A nanobody against a bacterial HTH arsR-type domain-containing protein

The target was a bacterial HTH arsR-type domain-containing protein, or possibly one domain of it: MRAFDVLGDPVRRRILELLAEGERTSGAVTEVITAEFGISQPAVSQHLRVLRDTGFATVRAEGTRRLYAVDAAPLREVDAWLDRFRTR

The starting binder was a nanobody of 120 residues: QVQLVETGGGLVQAGGSLRLSCAASGNISSLRIMGWFRQAPGKQRELVAAINRRGSAGYADSVKGRFTISRDNTKGSVYLQMNSLKPEDTAVYYCAAIAILPRGGFAAYWGRGTQVTVSS

Modelled complex:
Amino acid sequence: MRAFDVLGDPVRRRILELLAEGERTSGAVTEVITAEFGISQPAVSQHLRVLRDTGFATVRAEGTRRLYAVDAAPLREVDAWLDRFRTR
Amino acid sequence: QVQLVETGGGLVQAGGSLRLSCAASGNISSLRIMGWFRQAPGKQRELVAAINRRGSAGYADSVKGRFTISRDNTKGSVYLQMNSLKPEDTAVYYCAAIAILPRGGFAAYWGRGTQVTVSS
Repeated sequence: MRAFDVLGDPVRRRILELLAEGERTSGAVTEVITAEFGISQPAVSQHLRVLRDTGFATVRAEGTRRLYAVDAAPLREVDAWLDRFRTR
Repeated sequence: QVQLVETGGGLVQAGGSLRLSCAASGNISSLRIMGWFRQAPGKQRELVAAINRRGSAGYADSVKGRFTISRDNTKGSVYLQMNSLKPEDTAVYYCAAIAILPRGGFAAYWGRGTQVTVSS
């Protein structure tokens, strides 16, 4: 299941924790993650792209800023998929 | 904060059976989906089975009919009954769980893994 792979990476989990505290720009996320994990800015950008492409993060425009937020939609989809095989 | 501990791994002959157990501790009430993954040397980690809080389960095609996942929501435990084991099932097996956090976030937790070795 793709959700476990996405959430299995410690950097991506930390990014989602930050976003759960409130919406943030990519720059704000990058600043924290590069300091905490010692990885490059392009590496953080790749993680953000994975989160956006898989639906765990959404982006909205606010003027000239792009704000990232956490979204649980992929997990609800997995949960619903499993329920299709329920016997009752 | 959730900690996952796997037990039940070991060495078994082909055709044999093993039962893996995973105990969760900490904030277990937030666990929504639990599952088992495995990773063989030189291969990517792959999903084996997953189960939600209602007991609905899904399996990888390679283990369907041979493996059964079950869950005890009260204990925060998940189990994997592995029957008709094959050498190809040899891997480190990891327990995993996904939680919904109170402020709209979520987290995934992984155990340290337990080795399963199936000899011919």

The site was largely helical. Its nonpolar surface included the target's Phe4, Leu7, Leu75, Val78 and Leu82, and its charged residues included Arg13, Asp79, Asp83 and Arg86. Residues are numbered sequentially along each chain, not by an antibody scheme. All mutations were made in the nanobody, each time on the template, meaning the best design so far. The structures and binding effects, however reasonable they seem, were computed and not measured.

The first design put aspartate in place of Ala108, and predicted affinity fell. This CDR3 alanine had rested against the target's Leu7 while its backbone hydrogen-bonded to Arg13. The mutant could not be placed reliably, perhaps because a carboxylate is costly to strip of water beside a leucine.

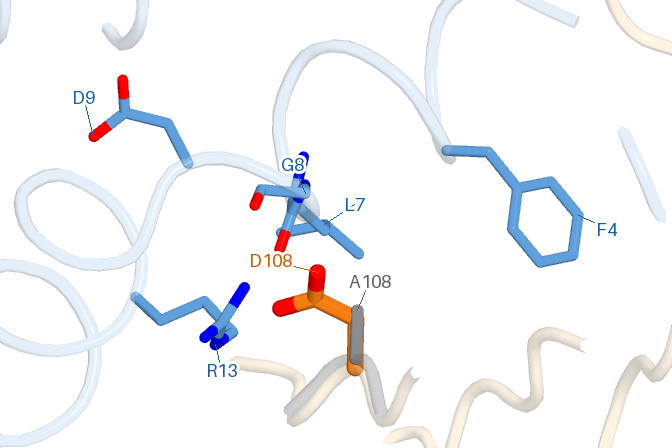
Aspartate (orange) in place of Ala108 (gray), overlaid on the template's pose, with target Phe4, Leu7, Asp9 and Arg13 in blue. Dashes in these pictures mark polar contacts in a single prediction; the text goes by what most predictions agree on, which may be fewer bonds.

Isoleucine in place of Arg32, tyrosine in place of Ser56 and tryptophan in place of Gly105 together made a poorer predicted binder. Arg32 in CDR1 had formed a salt bridge with the target's Asp79, Ser56 in CDR2 had met its Leu82 and Asp83, and Gly105 in CDR3 had grazed its Ala20 and Val70. No dependable complex emerged, and lost polar bonds could not be separated from added bulk.

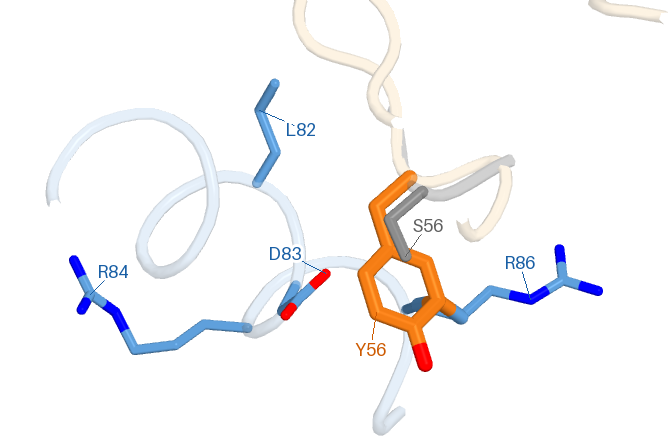
Tyrosine in place of Ser56, with target Leu82, Asp83, Arg84 and Arg86.

With serine in place of Phe106, predicted binding was reduced. The CDR3 ring had lain against the target's Leu7, Leu16, Phe56, Val70, Asp71, Ala72 and Leu75. The binding mode became uncertain, probably because a small polar side chain could not fill this mostly hydrophobic patch.

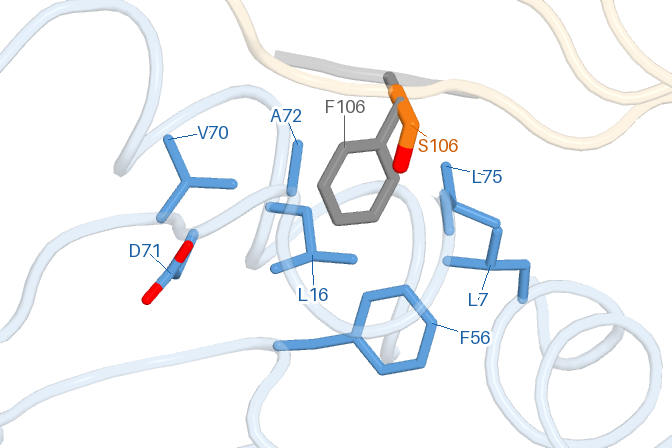
Serine in place of Phe106, overlaid on the template's pose, with target Leu7, Leu16, Phe56, Val70 and Leu75.

Glutamate in place of Ser56 was computed to be unfavorable. The serine had touched the target's Leu82 and hydrogen-bonded to its Asp83. A carboxylate would be expected to repel that aspartate, although there was no trustworthy structure to confirm it.

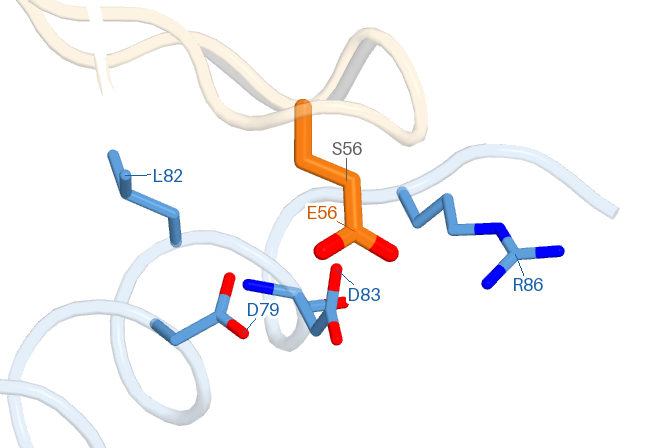
Glutamate in place of Ser56, overlaid on the template's pose, with target Asp79, Leu82, Asp83 and Arg86.

Glutamate in place of Arg54 lowered predicted affinity. The CDR2 arginine had made a salt bridge with the target's Asp83, despite lying near the like charge of its Arg86. Reversing the charge left the complex poorly defined, suggesting that pairing with the acid mattered more than relieving that repulsion.

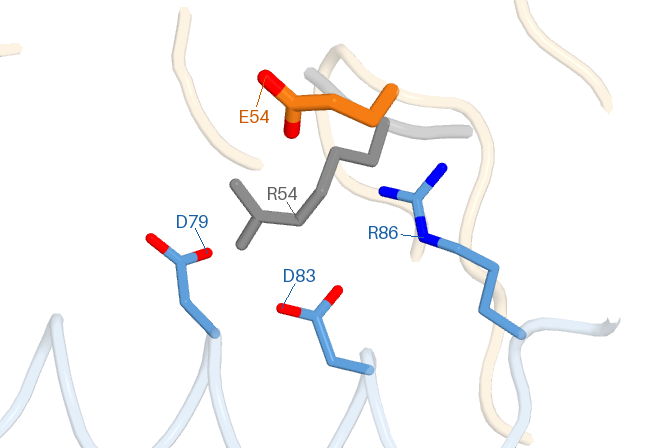
Glutamate in place of Arg54, with target Asp79, Asp83 and Arg86.

The next design combined aspartate in place of Asn52 with leucine in place of Phe106, and was a poorer predicted binder. Asn52 in CDR2 had hydrogen-bonded to the target's Asp83 and to both the backbone and side chain of its Asp79. Aspartate lacks the amide's hydrogen-bond donor and adds a repelling charge, while leucine offers the hydrophobic patch less surface. With no reliable model, neither mutation could be blamed alone.

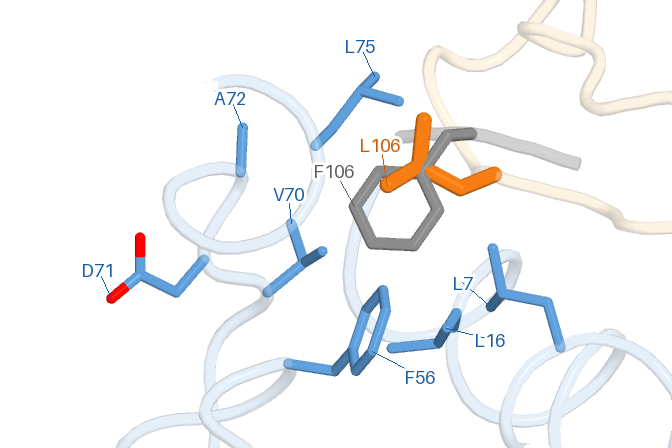
Leucine in place of Phe106, with target Leu7, Leu16, Phe56, Val70 and Leu75.

When tyrosine in place of Ser56 was tried by itself, predicted binding was reduced and the nanobody found no convincing position. Together with the glutamate result, this suggested that large side chains fitted badly where serine had met the target's Leu82 and Asp83.

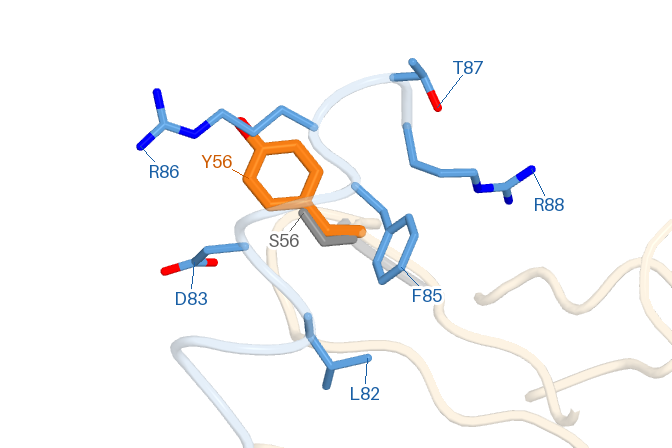
Tyrosine in place of Ser56, with target Leu82, Asp83, Phe85 and Arg86.

Serine in place of Gly35, with alanine in place of Ile100, left predicted binding essentially unchanged. In CDR1, the serine pressed on the target's Phe4, which glycine had only brushed, while position 100 in CDR3 made no lasting contact either way. The binder's Asn52 gained packing against target Asp79, but Arg32 lost its salt bridge there. These shifts may have cancelled, and the starting nanobody remained the template.

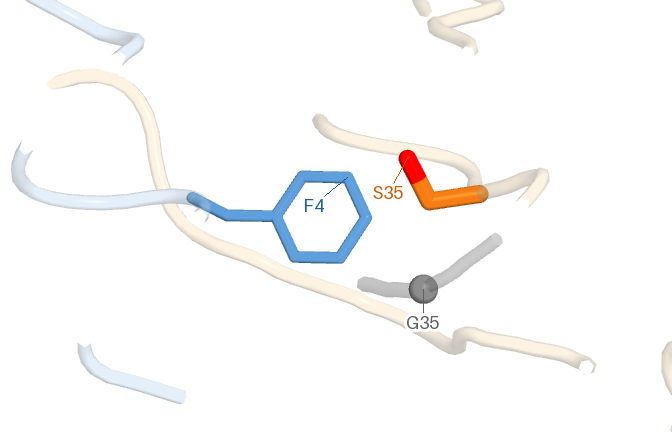
Serine in place of Gly35, with target Phe4.

Prolines in place of Arg32 and Ile33, with glutamine in place of Arg103, were computed to be unfavorable. The CDR1 pair had supplied the salt bridge to target Asp79 and packing on its Phe4 and Val78, whereas Arg103 in CDR3 had scarcely reached its Ala20 and Glu21. Consecutive prolines may have distorted CDR1, but the model was too uncertain to tell.

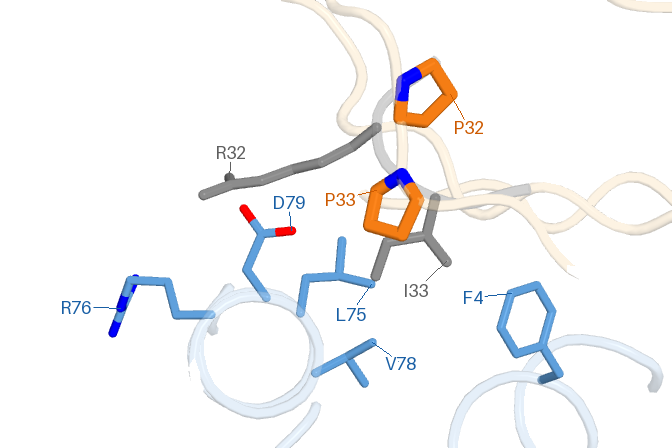
Prolines in place of Arg32 and Ile33, with target Phe4, Leu75, Val78 and Asp79.

With lysine in place of Arg32 and leucine in place of Phe106, predicted affinity rose, and this design became the template. Lysine gave up the bridge to target Asp79. Leucine kept the target's Leu7, Leu16, Phe56, Val70 and Ala72 but released its Asp71 and Leu75. Meanwhile the binder's Ile100 settled on target Leu75, and Ala108 on target Phe4, so a smaller hydrophobic residue may have let CDR3 seat better. Neither mutation was isolated, but the result cast suspicion on aspartate 52 in the earlier leucine design.

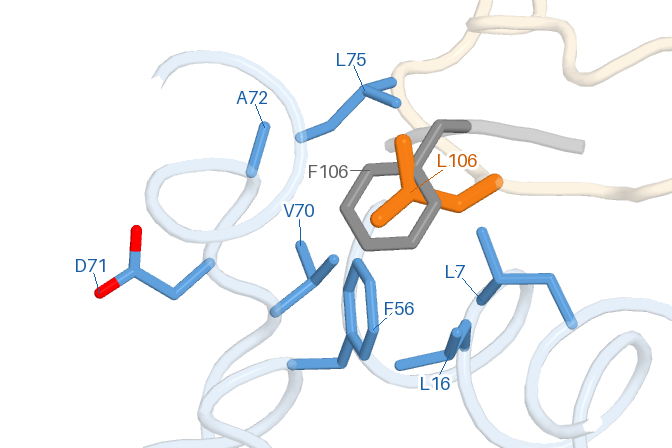
Leucine in place of Phe106, with target Leu7, Leu16, Phe56, Val70 and Ala72.

Arginine in place of Lys32, alanine in place of Gly55 and glycine in place of Ser56 gave a better predicted binder, and all three were carried forward. The restored arginine had no stable partner in this model, and Ala55 just reached the target's Arg86. Gly56 only skimmed target Leu82 and Arg86, giving up serine's packing and its hydrogen bond to Asp83. The contacts did not explain the gain, though glycine may have eased the CDR2 turn.

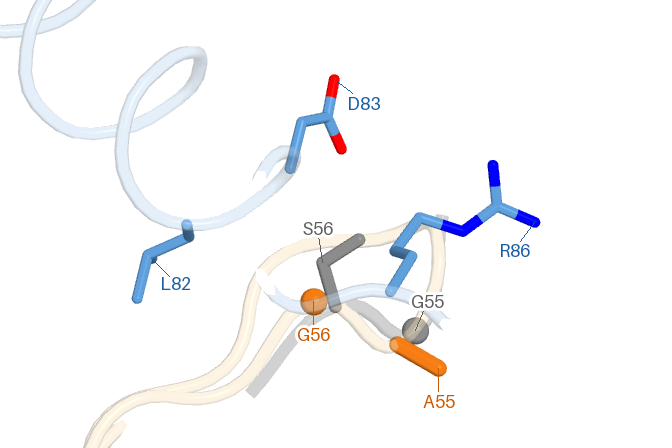
Alanine in place of Gly55 and glycine in place of Ser56, with target Leu82, Asp83 and Arg86.

Tyrosine in place of Gly104, with threonine in place of Ala108, sharply reduced predicted binding. Position 104 in CDR3 remained marginal, near the target's Val70. Threonine still touched target Leu7 and hydrogen-bonded to Arg13, but lost alanine's packing on Phe4 and its backbone-to-backbone bond with Leu7. Despite some new contacts elsewhere, the binder's Leu106 also left Leu7, and its framework Arg45 lost a salt bridge to target Asp5. A branched side chain at 108 may have shifted the loop, although the tyrosine could have contributed.

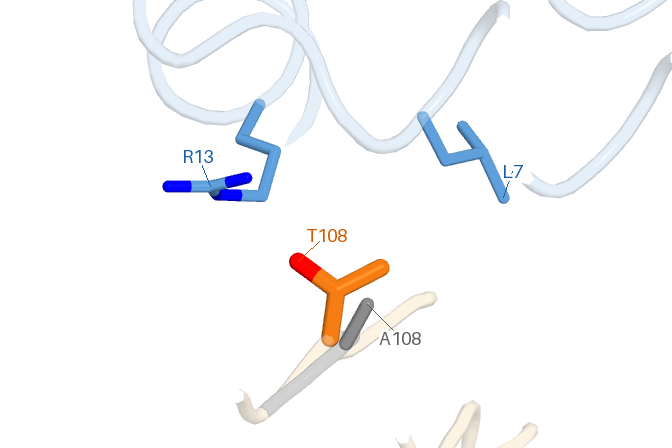
Threonine in place of Ala108, with the template overlaid on the new pose beside target Leu7 and Arg13.

With leucine in place of Asn52 and glutamate in place of Gly105, predicted affinity fell steeply, and no credible complex remained. Gly105 had only brushed the target's Leu16 and Ala20. The likelier cause was the leucine, whose side chain could make none of asparagine's hydrogen bonds to target Asp79 and Asp83.

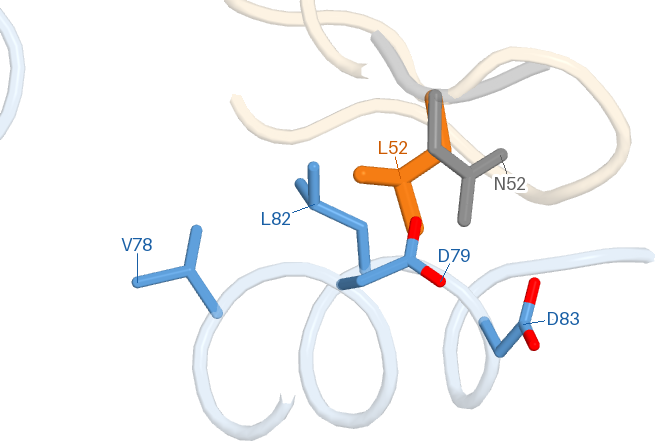
Leucine in place of Asn52, overlaid on the template's pose, with target Val78, Asp79, Leu82 and Asp83.

Isoleucine in place of Gly58 and leucine in place of Ile100 improved predicted binding, and both entered the template. Where the CDR2 glycine had hardly reached the target's Trp81 and Leu82, isoleucine packed against both and against Phe85. Leu100 lay more loosely on target Leu75 than its predecessor, and Leu106 lost target Leu16. The newly covered hydrophobic surface at 58 was therefore the more plausible source of the gain.

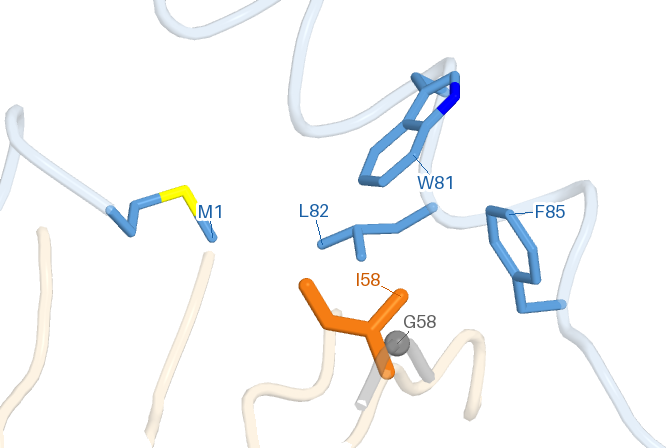
Isoleucine in place of Gly58, with target Met1, Trp81, Leu82 and Phe85.

Arginine in place of Gly35, with glutamate in place of Ala108, made a far poorer predicted binder. Both small residues had faced the target's Phe4, and the alanine's backbone had bonded to its Leu7 and Arg13. The mutant had no well-defined placement, presumably because long charged side chains crowded a close nonpolar contact.

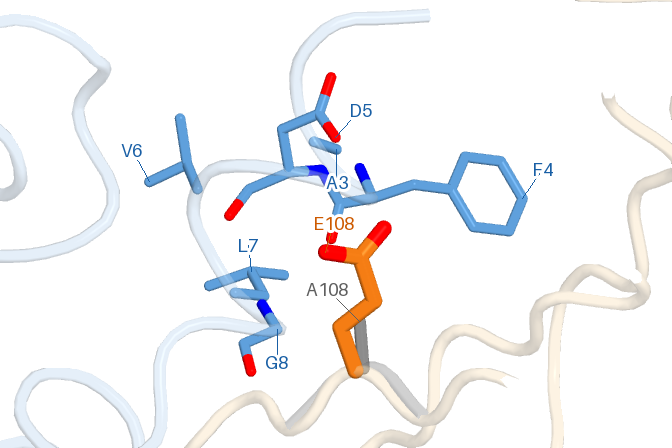
Glutamate in place of Ala108, overlaid on the template's pose, with target Ala3, Phe4, Asp5 and Leu7.

Glutamine in place of Gly105 was computed to be favorable and was kept. Glycine had made only glancing contact with the target's Ala20, whereas glutamine lay against its Glu17. This single mutation probably extended the interface, with a neutral polar side chain suited to a charged neighbor.

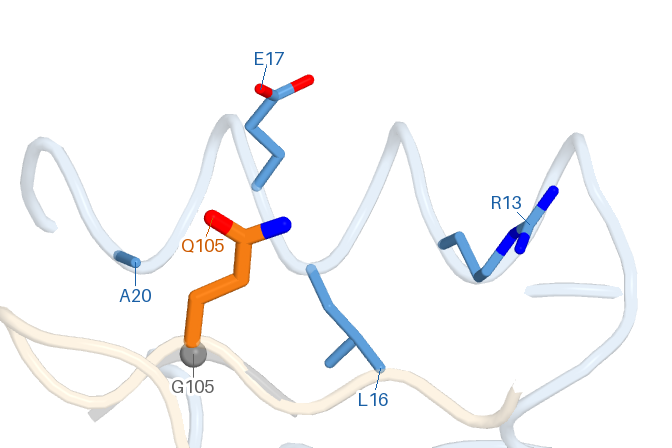
Glutamine in place of Gly105, with target Arg13, Leu16, Glu17 and Ala20.

Tyrosines in place of Leu100 and Gln105 greatly lowered predicted affinity. Tyr100 kept the contact that leucine by then made with the target's Ala72 and added Leu75, while Tyr105 exchanged target Glu17 for Ala20. The binder's Leu106 lost target Leu7, suggesting that the rings gained their contacts at the expense of the loop's fit.

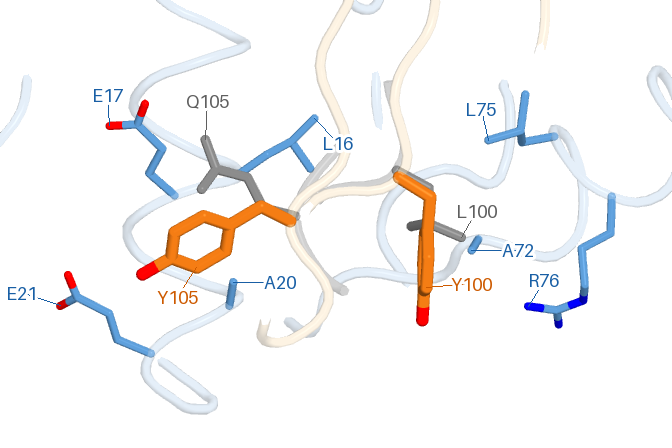
Tyrosines in place of Leu100 and Gln105, with target Glu17, Ala20, Ala72 and Leu75.

Leucines in place of Ile58 and Ala97 were computed to be strongly unfavorable. Leu58 kept the target's Trp81 and reached Met1 but lost Leu82 and Phe85, and Leu97 in CDR3 lost alanine's faint contact with target Phe4. The binder's Leu31 gained target Leu75, Arg76 and Asp79, while its Arg45, Gln105 and Ala108 parted from Asp5, Glu17 and Phe4, respectively. Such scattered changes suggested that the whole nanobody had shifted, through either mutation or both.

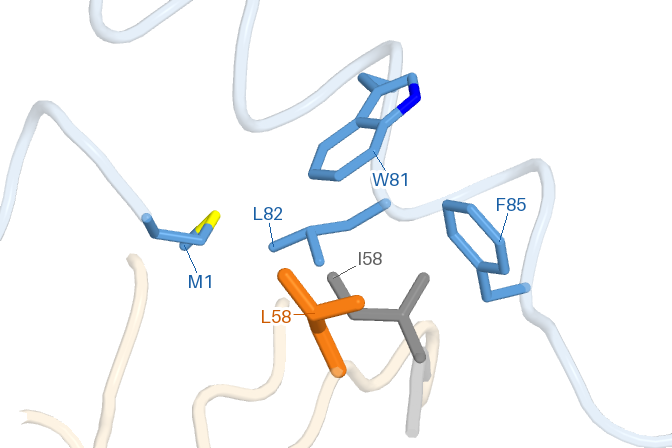
Leucine in place of Ile58, with target Met1, Trp81, Leu82 and Phe85.

The best design was thus the one that introduced Gln105, which also carried Ala55, Gly56, Ile58, Leu100 and Leu106. It was a far better predicted binder than the starting nanobody, and its interface was modelled with confidence.

Its sequence was: QVQLVETGGGLVQAGGSLRLSCAASGNISSLRIMGWFRQAPGKQRELVAAINRRAGAIYADSVKGRFTISRDNTKGSVYLQMNSLKPEDTAVYYCAAIALLPRGQLAAYWGRGTQVTVSS

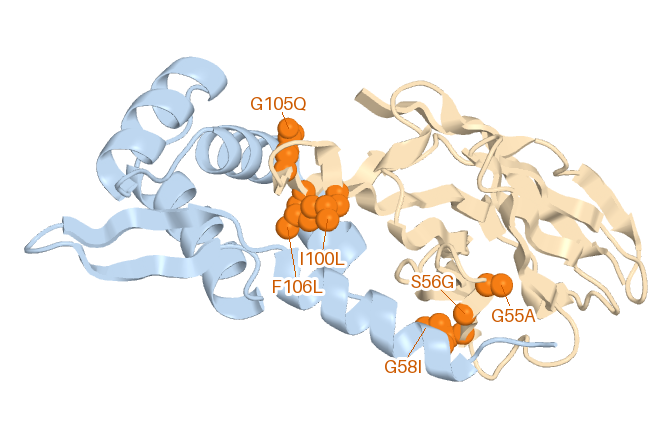
The final complex, with the target in pale blue, the binder in pale orange and side chains that differ from the start as orange spheres.

The predictions favored a binder that surrounded the target's Phe4 with nonpolar side chains, here Ile33, Phe37, Ala96, Ile98, Ala108 and Trp110. They favored leucine at 106 for the patch around target Leu7, Phe56 and Val70, and isoleucine at 58 for target Trp81, Leu82 and Phe85, although both arrived alongside other mutations. The target's Asp79 and Asp83 were best met by hydrogen-bond donors and positive charge, from Asn52, Arg54 and Arg32, whose salt bridge was present again in the final model. The binder's Arg45 paired with target Asp5, and Gln105 suited target Glu17. Small residues were preferred at 56 and at 108, where the backbone itself bonded to the target. The predictions argued against acidic residues facing the target's aspartates, a small polar residue at 106 and bulk at 56 or 108, and, less certainly, against prolines in CDR1 and aromatic rings at 100, 104 and 105.